# Shaping a minibinder for TerB

The target is the tellurite resistance protein TerB from Cyanobacteriota. The site combines helices bearing nonpolar side chains with loops carrying acidic residues.

Target sequence: MSIQEQVTSKELFTSEEWQSLQYSPLWVFSAVAGADGEIDEQETHALVKEVEEAPLYKIPLVRDVFASVSIDFNNIMKQYGADSRDVSEGLGDVADILAKKVSTEESKSFKGALIFLGVNIANASGGFLGFGDHMSDEEKAAIGLIAAVLRADLSDFT

Starting minibinder, 88 residues: HPMTREEEIEDALDNHDEAYARPEKRLKSSIKRLEDEVEAADDDGDDDRENFLENYLILTKAGLKFNRSTKPVVKAALEAALAEVRAS

Co-folded model of the target and the binder:
């Protein structure tokens, strides 16, 4: 039996740090869905669905963050719209928080959840005009930039 | 004869402005359209539709900001890569 640091509770974060984690799926969405210059209702619904399906995640931090966004979605959206940070600054702050307060394993999992969210949003954008499993070059580039800002190793997810 | 790495970087730099201008134009057009749709939903008293469109508008504006902020960063990275290849 090993001692596991598998649960990172909300109380470990300041209010500002928790807020940054809550905005992370929104920053990912804004970057990926905006990459080719078109954001549509299908992509917006995909975001809502991923946030609402938070109980399906095995990782407690991912589950807890996404559930907190889902419970208070309209208020979080208004706060997000008023936040001055751009996507790169915000996701950089998320990477710093994860490095400072979250185990390496749970940090990789949180970053992986954000990257899979980006992939799911990109696939939703292709549904009417093409194949739902096919990303544009612009969307692939956006996901690469997100991974770089998060300091995620993309080889962990391929 | 396939392109060299130097030629690929030069081609990306040649196309850089267009690669960012097209999404920027589309995002600005979408923002204008969404602003009009938010106003129409408000005039109709459709609070649920208005709220959805306002959230959609927030996300679209963040996307435009990201497109604008990354354009010079990607260009600088391409220029640095070109200088490195030419020096090797």
């Amino acid at each position: 039996m090993s001692i596991q640091e598998q649960v990172t509770s909300k109380e470990l974060f300041t209010s500002e740090e928790w807020q940054s984690l809550q905005y992370s799926p929104l920053w990912v969405f804004s970057a990926v869905a905006g990459a080719d210059g078109e954001i549509d209702e299908q992509e917006t619904h995909a975001l809502v669905k991923e946030v609402e399906e938070a109980p399906l995640y095995k990782i407690p931090l991912v589950r807890d963050v996404f559930a907190s966004v889902s419970i208070d979605f309209n208020n979080i959206m208004k706060q997000y719209g008023a936040d001055s940070r751009d996507v790169s600054e915000g996701l950089g702050d998320v990477a710093d928080i994860l490095a400072k307060k979250v185990s390496t394993e749970e940090s990789k999992s949180f970053k992986g959840a954000l990257i899979f969210l980006g992939v799911n949003i990109a696939n939703a954008s292709g549904g009417f005009l093409g194949f739902g499993d096919h990303m544009s070059d612009e969307e692939k580039a956006a996901i690469g930039l997100i991974a770089a800002v998060l300091r995620a190793d993309l080889s962990d997810f391929t | 004869h396939p392109m060299t790495r130097e030629e690929e970087i030069e081609d990306a730099l040649d196309n850089h402005d267009e690669a960012y201008a097209r999404p920027e134009k589309r995002l600005k057009s979408s923002i204008k359209r969404l602003e009009d749709e938010v106003e129409a939903a408000d005039d109709d008293g459709d609070d649920d539709r208005e709220n959805f469109l306002e959230n959609y508008l927030i996300l679209t504006k963040a996307g435009l900001k990201f497109n604008r902020s990354t354009k010079p960063v990607v260009k600088a990275a391409l220029e640095a890569a070109l200088a490195e290849v030419r020096a090797s």

The binder meets this site with helices 1 and 2. All structures and binding changes here are computed predictions, with nothing measured in a lab. Each step mutates the best design so far, and residues belong to the binder unless marked as the target's.

## The contact faces of both helices

Q: R26 hydrogen-bonds to the backbone of target D36 and rests against target G37. What does R26Y do?

A: Predicted affinity is about the same, and the starting design stays. Tyrosine gives up the hydrogen bond but lies against target G37 and E38, which may compensate.

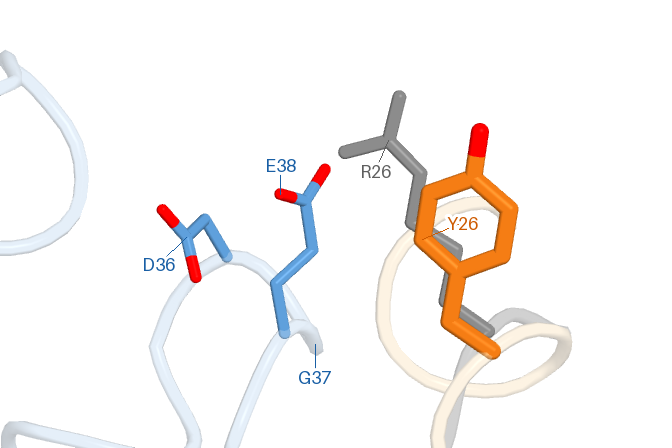
R26Y beside target D36, G37 and E38, with the old side chain gray, the new one orange and target residues blue. These views use one predicted model apiece and draw its polar contacts as dashes; the description keeps to bonds found in a majority of the models.

Q: F52 sits against target E41, T44 and H45, and A62 against target Y80. How does F52S + A62L fare?

A: It ranks far lower and is dropped. No reliable bound arrangement emerges, so lost aromatic packing and crowding by leucine are only possible explanations.

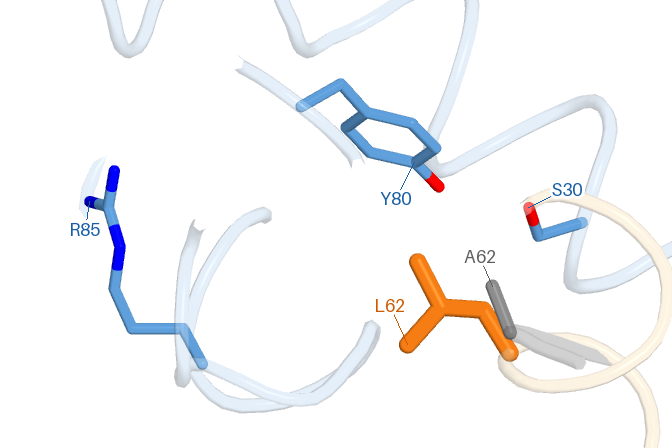
A62L with target S30, Y80 and R85.

Q: N51 hydrogen-bonds to target N74, while K65 bonds to the backbone of target S84 and touches target D86. What about N51Y + K65Q?

A: Predicted affinity falls. Y51 still bonds to target N74, but N55 stops doing so, and Q65 keeps only the target D86 contact. Either mutation could be responsible.

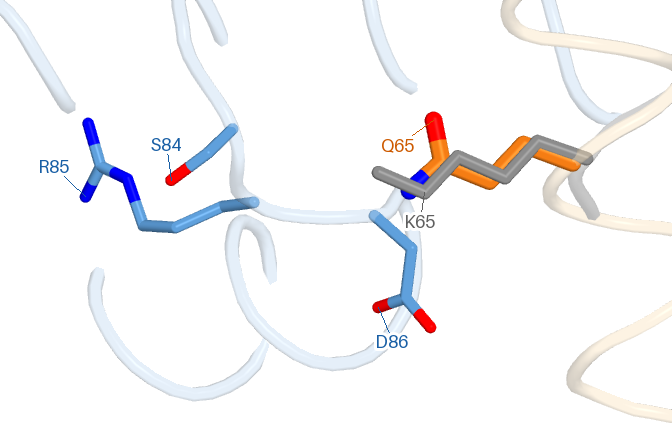
K65Q with target S84, R85 and D86.

## The middle of helix 2

Q: S29 has no stable target contact, whereas L59 nestles against target F29, L47 and M77. What follows from S29K + L59F?

A: Predicted affinity rises, and both mutations carry forward. F59 keeps leucine's partners and adds target L26 and Y80. Elsewhere V74 meets target L145, while T60 and A62 lose their contacts. K29 remains unengaged, so better filling of a nonpolar pocket is the likely reason, though this step does not isolate it.

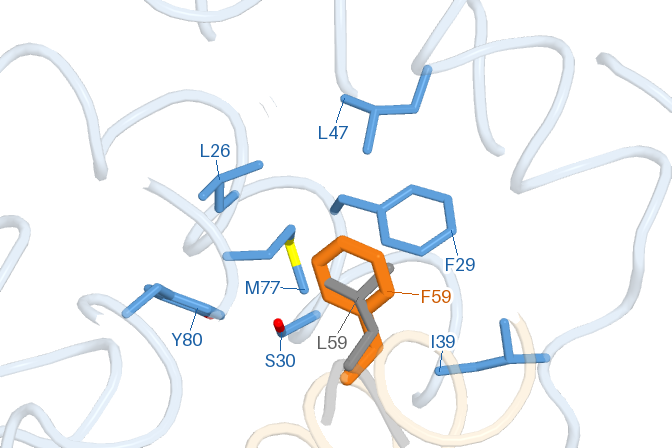
L59F among target L26, F29, L47, M77 and Y80.

Q: With F59 in that pocket and N51 bonded to target N74, what does N51S + F59Y do?

A: The pair is predicted to weaken binding greatly. Y59 touches the same residues, but S51 lets go of target N74, and S69 loses its hydrogen bond to target D86. Burying a hydroxyl may be costly, as may the lost bonds.

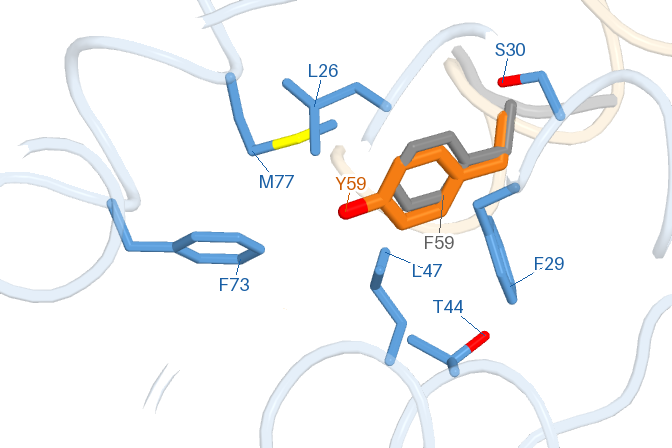
F59Y among target L26, F29, L47 and M77.

Q: G63 only grazes target S30. How does G63A compare?

A: It ranks higher and joins the best design so far, although R49 loses its salt bridge to target E41. The new methyl group meets target G34, probably filling a small gap. Alanine also favors a helix more than glycine does.

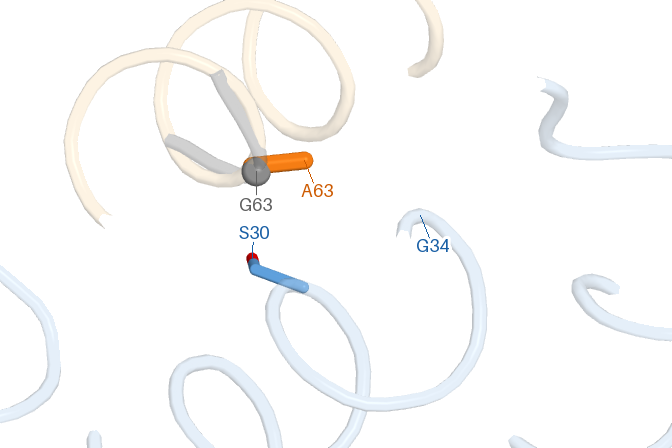
G63A with target S30 and G34.

## The target's loops and their neighbors

Q: P23 leans on target D36, and R26 bonds to that residue's backbone. What happens with P23A + R26S?

A: Predicted affinity falls sharply. A23 merely brushes target A35 and G37, S26 bonds to the backbone of target G37, and Y56 moves its hydrogen bond from the backbone of target I39 to that of target E41. Together the mutations may alter how this loop is held.

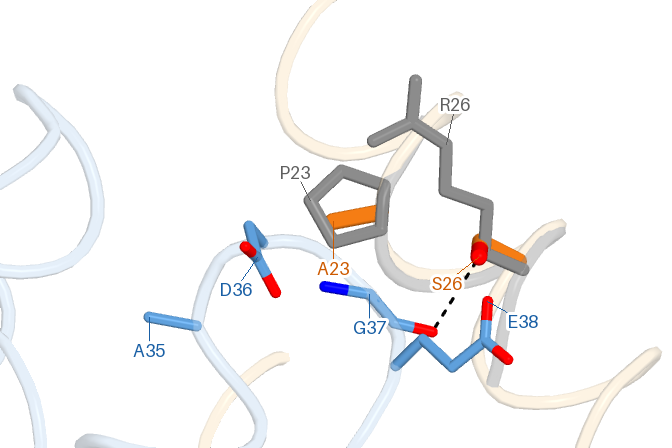
P23A + R26S beside target A35, D36, G37 and E38.

Q: P23 meets target D36, and K65 engages target S84 and D86. Where does P23M + K65R rank?

A: It ranks lower. Both new side chains make only glancing contacts, M23 with target A35, G37 and E138, and R65 with target D83, R85 and D86. A looser fit at either loop could explain this.

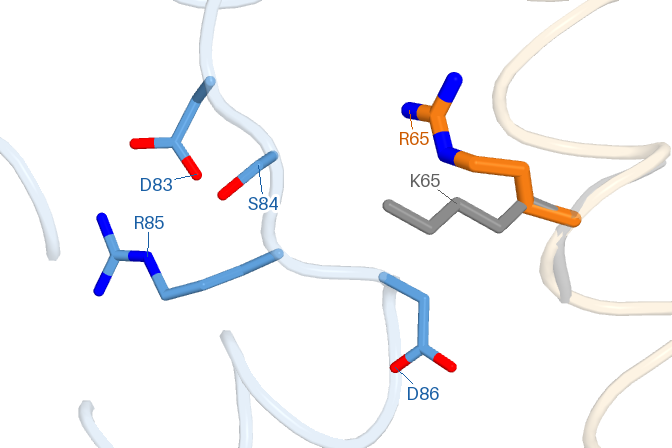
K65R with target D83, S84, R85 and D86.

Q: What does K65R do alone, replacing the same lysine at target S84 and D86?

A: It is predicted to be harmless, but is not adopted. Arginine again only skims the loop, so lysine's hydrogen bond seems dispensable. The previous loss therefore points to P23M or to the combination.

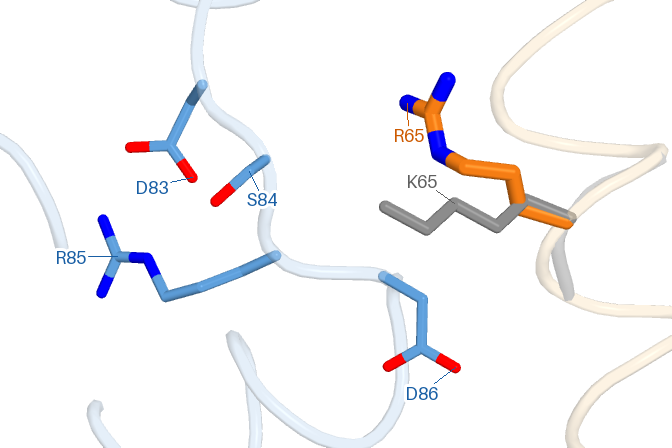
K65R beside target D83 through D86.

Q: I58 lies across target M77, Y80 and G81. What is the effect of I58R?

A: Predicted affinity is lower. Arginine trades target Y80 for target K78, and A63 loses touch with target G34. A positive charge beside a lysine probably suits this patch less than a compact nonpolar group.

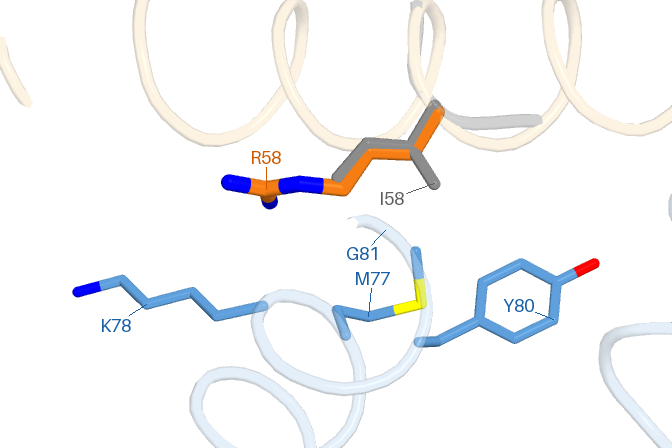
I58R with target M77, K78, Y80 and G81.

Q: How does P23V fare, given proline's contact with target D36?

A: The ranking is essentially unchanged, so P23 stays. Valine preserves that contact, suggesting that a nonpolar side chain of similar size can stand in.

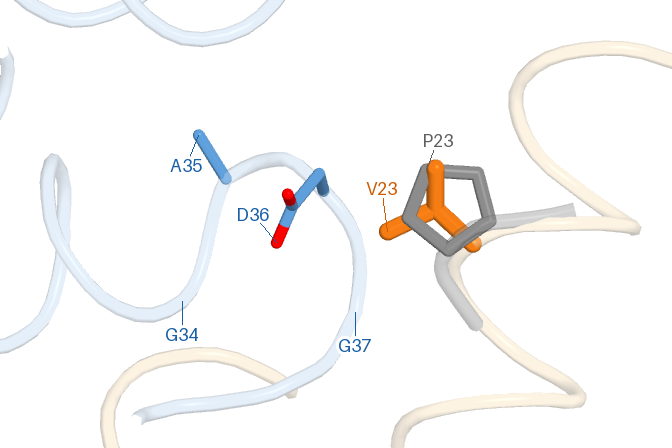
P23V with target G34, A35, D36 and G37.

## Where helix 2 meets target G34 to E41

Q: Y56 hydrogen-bonds to the backbone of target I39 and presses against target I39 and D40. What does Y56I do?

A: It is predicted to strengthen binding and is kept. Isoleucine touches only target I39, and P23 leaves target D36. However, L27 gains a backbone-to-backbone hydrogen bond with target G37, R33 a salt bridge with target E38, and F52 a contact with target T44. The smaller side chain may let the loop settle against helix 1.

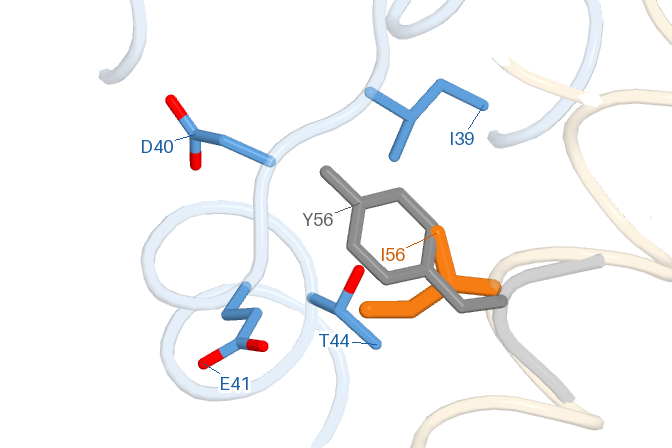
Y56I with target I39, D40, E41 and T44.

Q: L27 holds target G37, and F59 now contacts target L26, F29, M77 and Y80. What comes of L27Y + F59M?

A: This design ranks lower. Y27 adds a hydrogen bond to the backbone of target G34, while M59 gains target L47 but loses target L26 and Y80. Poorer pocket filling is plausible, though the bulk of Y27 could also matter.

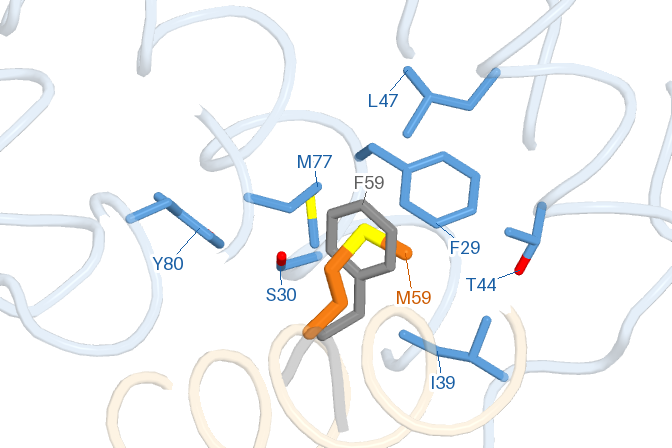
F59M among target F29, L47, M77 and Y80.

Q: A63 sits against target G34. What about A63P?

A: It is predicted to be very harmful, and the binder cannot be placed with confidence. Proline lacks the backbone NH used in helical hydrogen bonds, so it probably distorts helix 2.

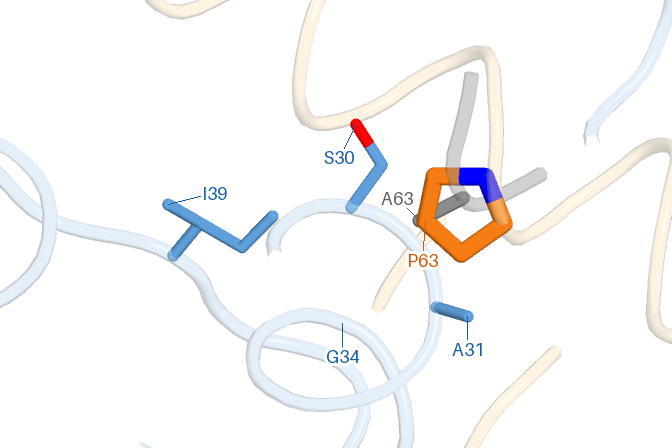
A63P with target S30, A31, G34 and I39.

## The acidic rim and the patch around target L145

Q: In the best design so far, R49 again forms a salt bridge with target E41. What does R49E do?

A: Predicted affinity holds about level, and R49 stays. Glutamate finds no lasting partner, suggesting that the bridge contributes little.

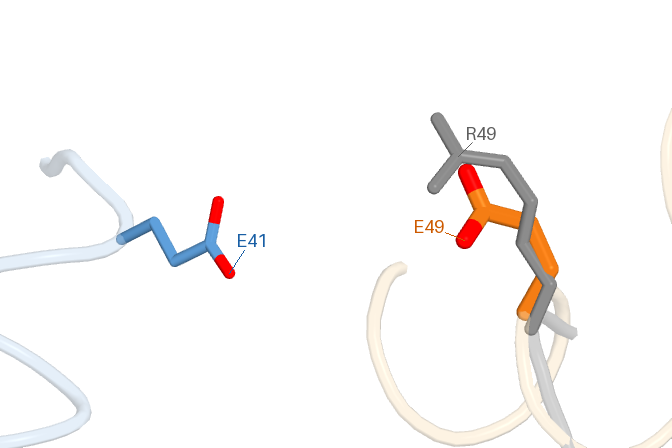
R49E with target E41.

Q: Y20 makes only faint contact with target L145. How does Y20V compare?

A: Predicted affinity falls. Valine has no stable target contact, but so small a change in contacts does not explain the result.

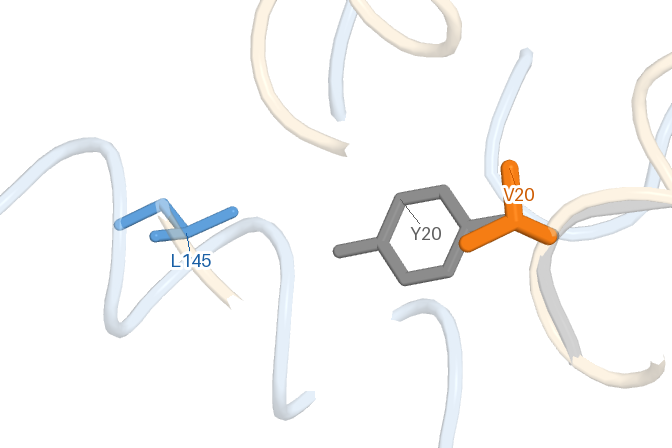
Y20V with target L145.

Q: S30 lightly brushes target G37 and E38. What happens with S30K?

A: It ranks about the same and is left out. Lysine only skims target E38 and I39, apparently gaining little from the nearby negative charge. P23 regains target D36, while L27 loses its bond to target G37 and I56 its contact with target I39.

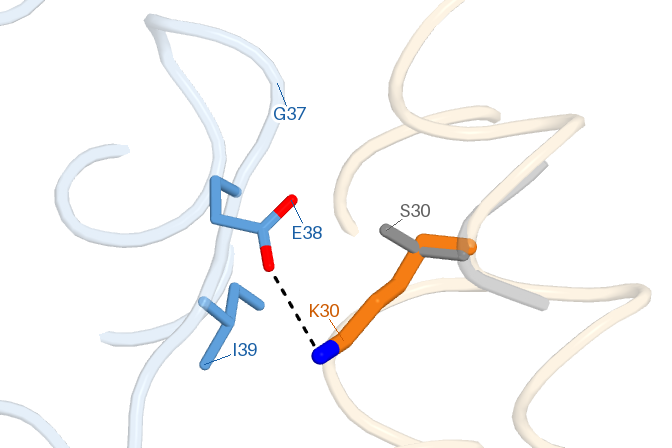
S30K with target G37, E38 and I39.

Q: L27 bonds to target G37, and F66 rests among target A31, V87 and L145. How does L27F + F66R fare?

A: Predicted affinity is far lower. F27 touches target G34 and G37 without the backbone bond. R66 bonds to the backbone of target A31, but both it and V74 lose target L145. N51 and A63 also lose their contacts. Charge in a nonpolar patch is a likely cost, though it cannot be separated from the effect of L27F.

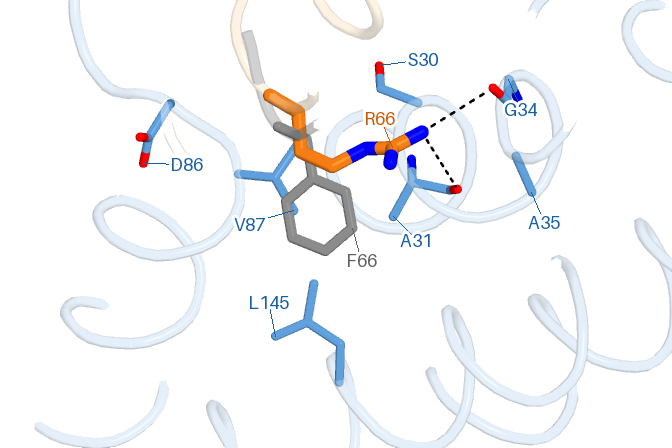
F66R with target A31, G34, V87 and L145.

## The whole interface

The best design overall carries S29K + Y56I + L59F + G63A and ranks far higher than the start, with a confidently predicted interface.

Final sequence: HPMTREEEIEDALDNHDEAYARPEKRLKKSIKRLEDEVEAADDDGDDDRENFLENILIFTKAALKFNRSTKPVVKAALEAALAEVRAS

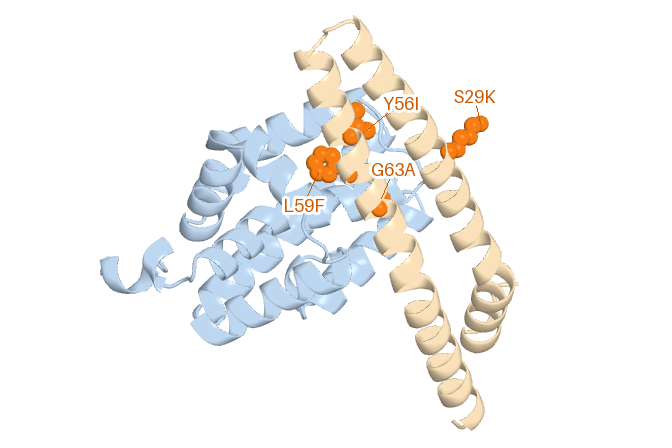
The final complex, with the target pale blue, the binder pale orange and side chains that differ from the start as orange spheres.

The predictions favor a closely fitted nonpolar face on helix 2. It has F59 in the pocket of target L26, F29, M77 and Y80, with I58 alongside, a small alanine at 63 against target G34, and isoleucine in preference to tyrosine at 56. Aromatic F52 and F66 flank this core. Support for the three phenylalanines is less direct, since it comes from paired mutations.

Around the core, R26 and L27 hydrogen-bond to the target's loop backbone, R22 and R33 pair with target E138 and E38, and N51 and S69 bond to target N74 and D86. The single substitutions tried at 23, 26, 30, 49 and 65 make little predicted difference, while tyrosine is favored over valine at 20.

The predictions argue against proline at 63 and arginine at 58. More tentatively, they discourage shrinking F52, putting tyrosine or methionine at 59, placing a charge at 66 or an aromatic ring at 27, and trimming P23 and R26 together.